# Designing a minibinder for a ZrgA family zinc uptake protein

The target is a ZrgA family zinc uptake protein from Marinobacter.

Target sequence: MKLSRPKPSHLALTLLLLTPSASLLAADALASHEHGHGTLQLAVSGNQVELLLRSPAYNLLGFEHAASTEAERQIRDRVMTWLTQTPLVNTPDQACEIHTSKSHQDNGKASHNHQDEGEHHDESGAGHSDIEISQTLICQGLGDDPELGTPLPERFPELEHLDIEWLSAAGQGAIRLEHGQATFHLAH

Starting binder sequence: DDDERRRIDRLVELFLAAIEKVEDEEDIFRLLRRFFRMYRRFSRGGGIDENLISMIARVARRKLRDNQ

This is the structural model for those sequences.
Amino acid sequence: MKLSRPKPSHLALTLLLLTPSASLLAADALASHEHGHGTLQLAVSGNQVELLLRSPAYNLLGFEHAASTEAERQIRDRVMTWLTQTPLVNTPDQACEIHTSKSHQDNGKASHNHQDEGEHHDESGAGHSDIEISQTLICQGLGDDPELGTPLPERFPELEHLDIEWLSAAGQGAIRLEHGQATFHLAH
Amino acid sequence: DDDERRRIDRLVELFLAAIEKVEDEEDIFRLLRRFFRMYRRFSRGGGIDENLISMIARVARRKLRDNQ
């Protein structure tokens, strides 16, 4: 009978795999909402890119409250139209086209907060909102190590940091774009 | 919604393809961490599909065993 010594890292990894992944998901959630900071996640399969942009509304609109003036509504409408009609990543040759595009604005208020009495101002715990954009892009000629760009940092100066994460059949990675950077490579 | 389901199905497909190519323990863990970070974002409603998580964990655990 061979008695193998379990390594501490193997025991910790095994225990982590057996537990619900709520702690991994919760840690990611706690780090995600910050002014000046947005996230872009890519799932790349062949010529298809699934992406999800998430950002505090301030970074994209210049305000976080619900649009209440005509000027604010016009800003929101222009920004949301641009976000949904523009491929949020593309190749240098602009080979990506939108197959689907959807937007959602989460005002930070639970939908079940309907029975609270009194008037709650935007500052009463629902003052932060996030914007999400999901797109499916079809990108012809996407190779093994595509260079992709994003128009987001140039379009939205308040988006000072963009964390990009990706998963593909060939691998996975992450990069933070800063200070006007707009391009990245999916390999390594 | 249907788009969310498609995004999650695509993410699972990519995880299953990528984990076949991974050769060491730290890369398995890194891939798991990446998958769950992206799964959380792709799953908008904040709901957790425990059956999916269990399946992903089983695949990873099998890969760890096969690499030993």

All structures and binding outcomes here are computed, not measured.

## Trial 1: L14Q

Q: What does L14Q do in the binder's first helix?

A: The predicted effect is strongly negative. Leucine rests on target A43, V44, S45, L167, S168 and A169, but with glutamine the binder has no reliable placement. This largely nonpolar patch probably resists burying an amide. The starting design remains the template.

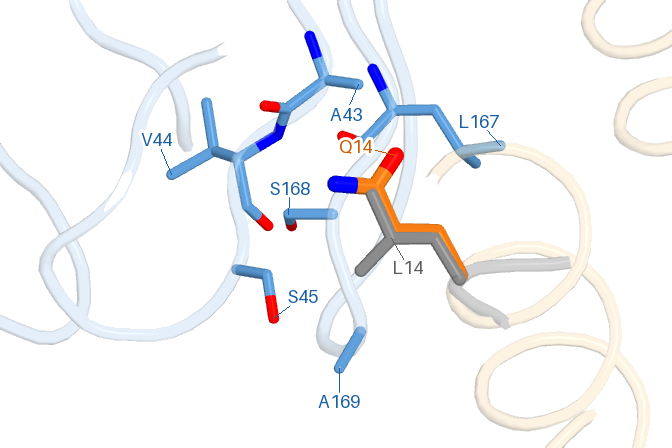
L14Q is overlaid on the earlier pose near target A43–S45 and L167–A169, with the old side chain gray, the new one orange and target residues blue. In every panel, a dashed line is a polar contact in that particular model; the text goes by what most predictions agree on, which may be fewer bonds.

## Trial 2: R10Y

Q: How does R10Y, one helical turn earlier, fare?

A: The variant is predicted to bind more tightly and becomes the template. Arginine lies against target S45 and E50 and hydrogen-bonds to Q48. Tyrosine extends the packing to A43, V44 and Q48 and hydrogen-bonds to the backbone of S45 and Q48. A broad ring with a polar tip seems to suit these strands.

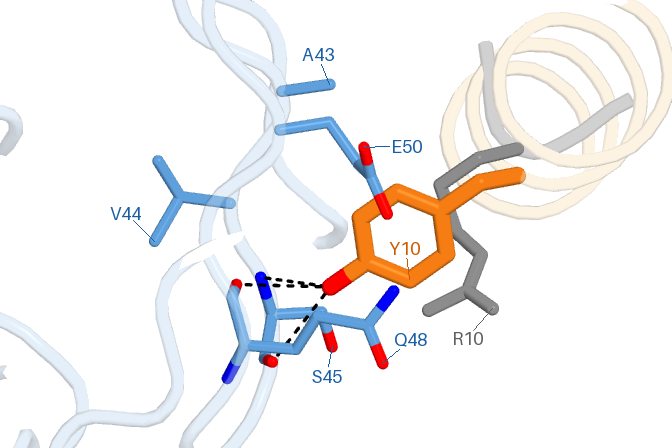
R10Y is shown with target A43–S45, Q48 and E50.

## Trial 3: Y10Q

Q: What happens with Y10Q at the same position?

A: The mutation is computed to be unfavorable, so tyrosine stays. Glutamine hydrogen-bonds to target Q48 but gives up the ring's packing and backbone bonds. Arginine also bonds to Q48, which suggests that this bond alone cannot explain tyrosine's advantage.

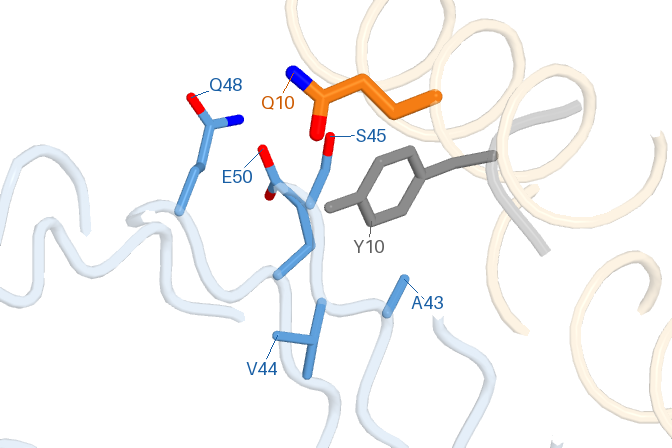
Y10Q is shown with target A43–S45, Q48 and E50.

## Trial 4: R44E

Q: What follows from R44E, in the loop after the binder's second helix?

A: Binding is predicted to be much weaker, and the template keeps R44. Arginine leans on target H104 and forms a salt bridge with E132, whereas glutamate only grazes S134. Reversing the charge removes an attraction and probably adds repulsion from E132.

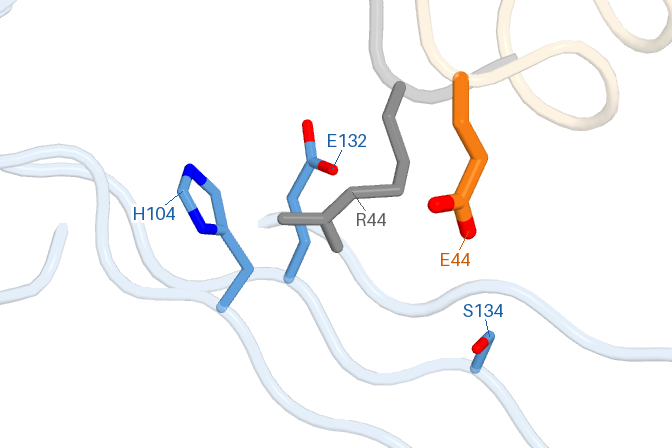
R44E is shown with target H104, E132 and S134.

## Trial 5: R41Y

Q: How does the second helix respond to R41Y?

A: The mutation is predicted to be harmful and is dropped. Both side chains pack against target Q41, L52 and R54. Tyrosine bonds to the backbone of target D28, but loses arginine's salt bridge to that residue and its hydrogen bond to S32. These apparently outweigh the cost of arginine sitting near the positive R54.

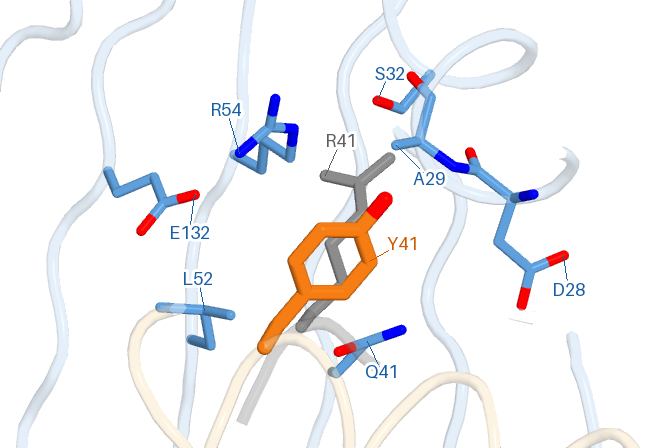
R41Y is shown with target D28, A29, S32, Q41, L52, R54 and E132.

## Trial 6: D1S

Q: What does D1S do at the binder's N-terminus?

A: It is predicted to be harmless but brings no gain, so D1 stays. Aspartate's salt bridge to target K102 disappears, and serine finds no lasting partner. A charge pair at a flexible chain end may be worth little.

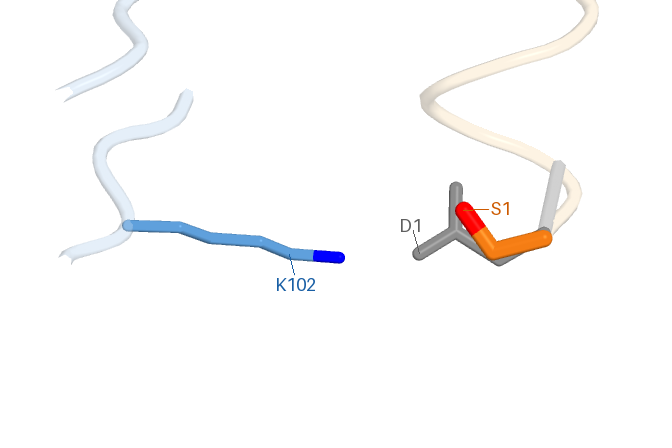
D1S is shown with target K102.

## Trial 7: M38Y

Q: What comes of M38Y in the second helix?

A: It is computed to be highly unfavorable and is discarded. Methionine nestles against target Q41, L42, A43, W166 and L167. Tyrosine keeps these neighbors and adds backbone hydrogen bonds to L42, E165 and W166. However, binder L11 loses its packing on target L167, and binder R34 its packing on E165. The rigid ring may crowd the site and shift both helices.

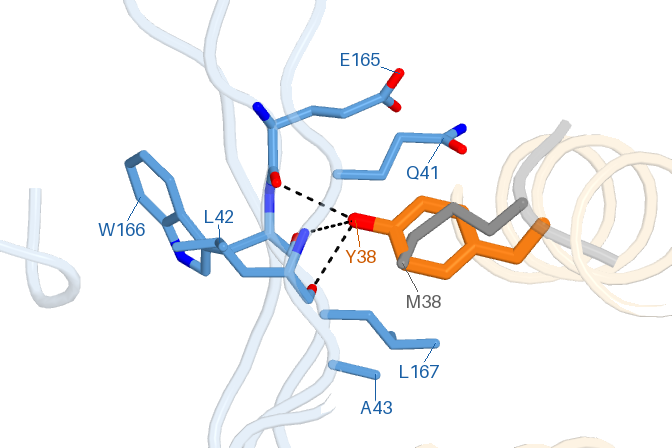
M38Y is shown with target Q41–A43 and E165–L167.

## Trial 8: L14A

Q: How does L14A compare with the template?

A: The predicted effect is positive, and A14 is carried forward with Y10. Alanine keeps leucine's contacts with target L167 and S168 but no longer reaches A43, V44 or S45. Meanwhile, binder R6 meets target E50 and binder R7 meets L52. A smaller side chain may let the helix settle better while, unlike glutamine, staying nonpolar.

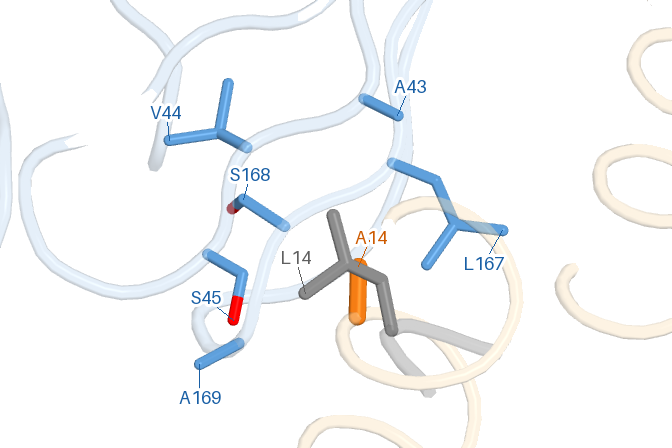
L14A is shown with target A43–S45 and L167–A169.

## Trial 9: A60V

Q: What does A60V do in the binder's third helix?

A: Predicted binding is about the same, so A60 remains. Valine packs against target L13, which alanine only brushes. Binder A14 and A18 lose contact with target S168 and A169, respectively, perhaps offsetting the gain.

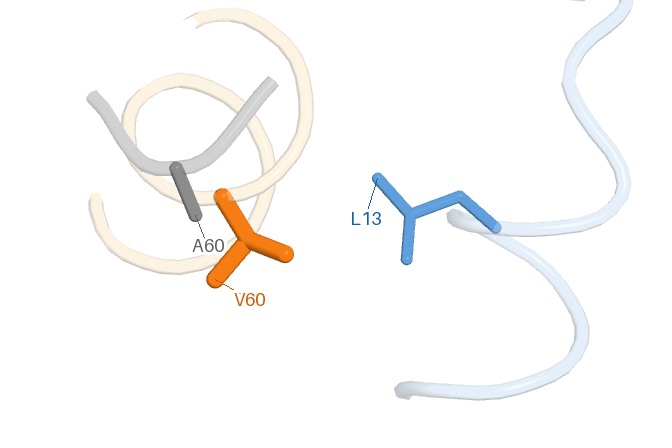
A60V is shown with target L13.

## Trial 10: M38I

Q: What is the effect of M38I?

A: The mutation is predicted to be helpful and joins the template. Isoleucine retains methionine's packing on target Q41, E165 and W166 while losing L42 and L167. Binder R34 gains a hydrogen bond to the backbone of target G173. A compact, branched side chain may fit here without the crowding suspected for tyrosine.

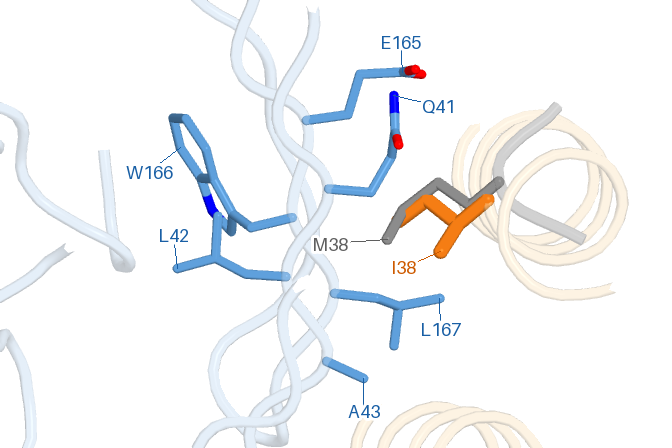
M38I is shown with target Q41–A43 and E165–L167.

## Trial 11: A17E

Q: How does A17E fare in the first helix?

A: The predicted effect is neutral, and alanine is kept. Both residues touch target A169. Glutamate adds a hydrogen bond to target S45, but binder E13 loses its own bond to that serine, so the change looks like an even trade.

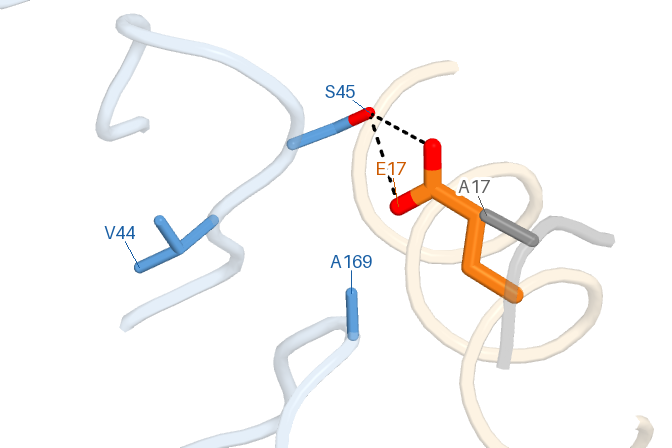
A17E is shown with target V44, S45 and A169.

## Trial 12: R37H

Q: What happens with R37H in the second helix?

A: It is computed to make little difference, leaving the template unchanged. Histidine still packs on target E165, with a hydrogen bond replacing arginine's salt bridge. A polar partner may be enough here, perhaps because binder R34 also pairs with E165 in the template.

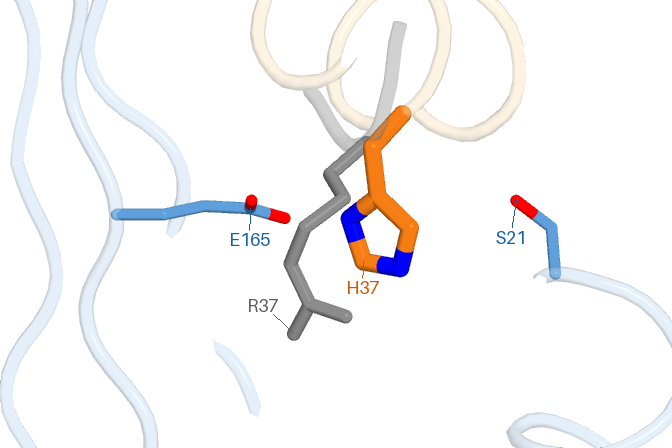
R37H is shown with target S21 and E165.

## Trial 13: S54A

Q: What does S54A do in the third helix?

A: Predicted binding hardly moves, and S54 stays. Neither serine nor alanine makes lasting contact with the target, so the hydroxyl probably contributes little to the interface.

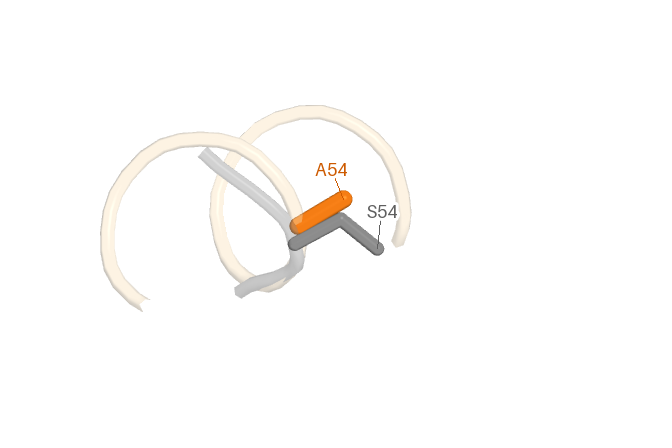
S54A is shown, with no target residue near enough to draw.

## Trial 14: F29L

Q: What follows from F29L, early in the second helix?

A: The mutation is predicted to be harmless, though without benefit, and is not adopted. Phenylalanine rests on target S9 and L13, while leucine only skims L17. The ring's contact with this target helix appears dispensable.

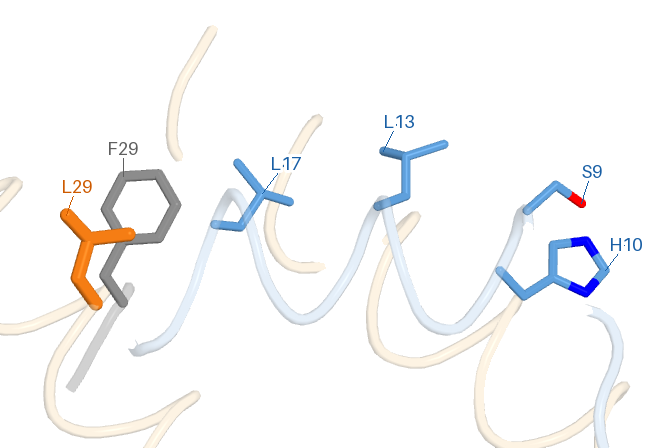
F29L is shown with target S9, H10, L13 and L17.

## Trial 15: I38H

Q: How does I38H compare with the template?

A: The variant is predicted to bind far more weakly, so isoleucine stays. Histidine keeps the packing on target Q41, E165 and W166 and adds a hydrogen bond to the L42 backbone. Yet binder L11 and A14 both lose target L167. As with tyrosine, a polar ring here seems to gain backbone bonding at the expense of the first helix's fit.

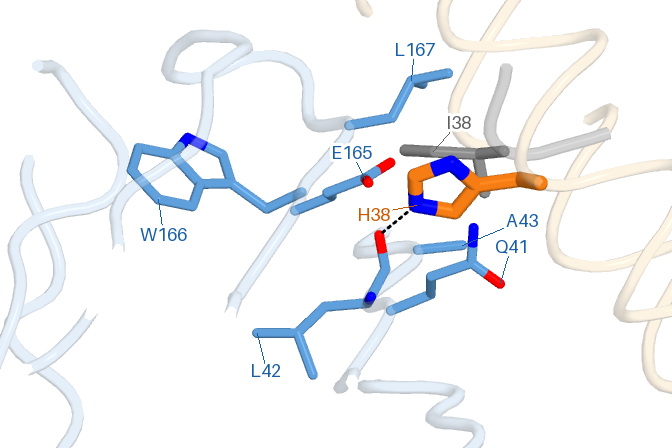
I38H is shown with target Q41–A43 and E165–L167.

## Trial 16: D66E

Q: What does D66E do near the binder's C-terminus?

A: It is computed to be neutral, and D66 is retained. The side chain lengthens and keeps its charge, but neither version steadily engages the target.

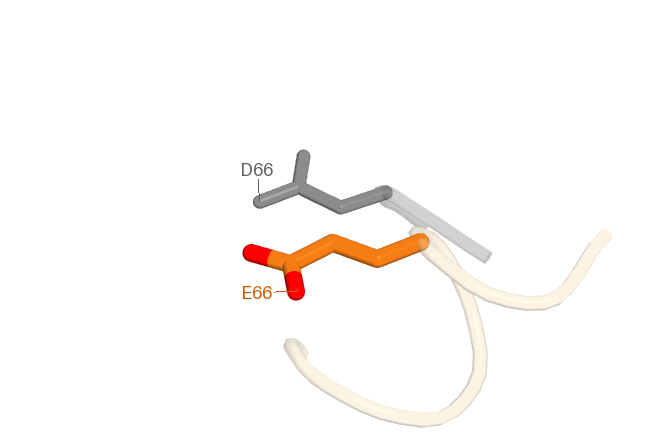
D66E is shown, with no target residue within drawing range.

## Trial 17: N67S

Q: What about N67S, at the neighboring position?

A: Predicted binding is essentially unchanged, and the template keeps N67. Neither small polar residue has a stable target partner, which probably explains the indifference.

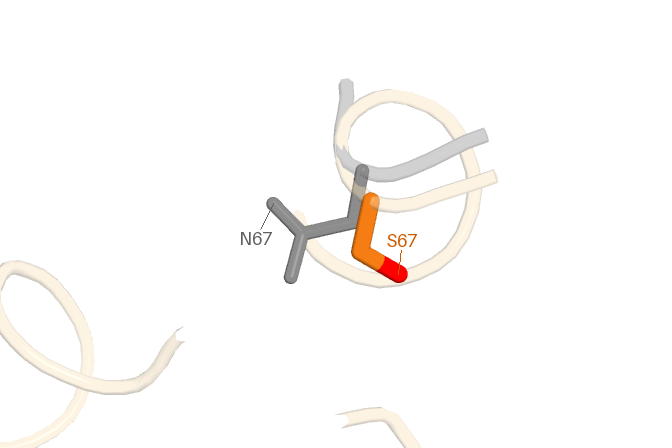
N67S is shown, with no target residue close enough to include.

## The resulting design

The best design carries R10Y, L14A and M38I. It is predicted to bind much more tightly than the start, with a confidently modelled interface.

Final binder sequence: DDDERRRIDYLVEAFLAAIEKVEDEEDIFRLLRRFFRIYRRFSRGGGIDENLISMIARVARRKLRDNQ

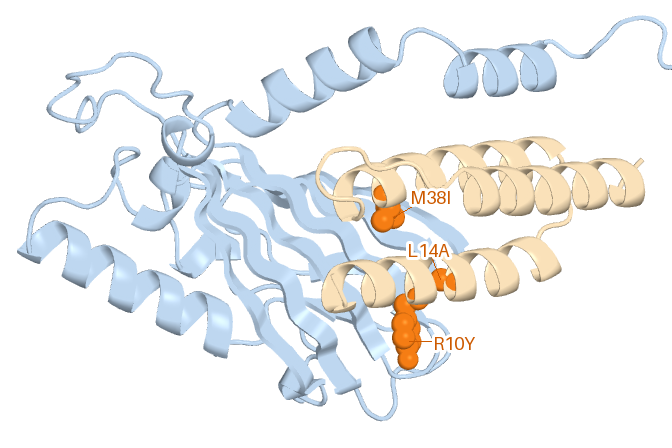
The final complex shows the target in pale blue, the binder in pale orange and the side chains that differ from the start as orange spheres.

## What this target wants from a binder

The predictions favor close, largely nonpolar packing of the binder's first two helices against the target strands around Q41–E50 and E165–S168. Binder position 10 does best with tyrosine, which covers target S45, Q48 and E50. Position 14 favors a small nonpolar residue against target L167 and S168, and position 38 a compact aliphatic one against Q41, E165 and W166. Binder L11, F15, L31 and F35 also pack on target L167, though their individual roles are untested.

The predictions also favor arginine at binder positions 41 and 44, facing target D28 and E132. The substitutions tried at binder positions 1, 17, 29, 37, 54, 60, 66 and 67 make little computed difference.

The changes to avoid, by these predictions, are glutamine at binder position 10 or 14, tyrosine at 41, a negative charge at 44, and polar rings at 38, even when those rings add hydrogen bonds.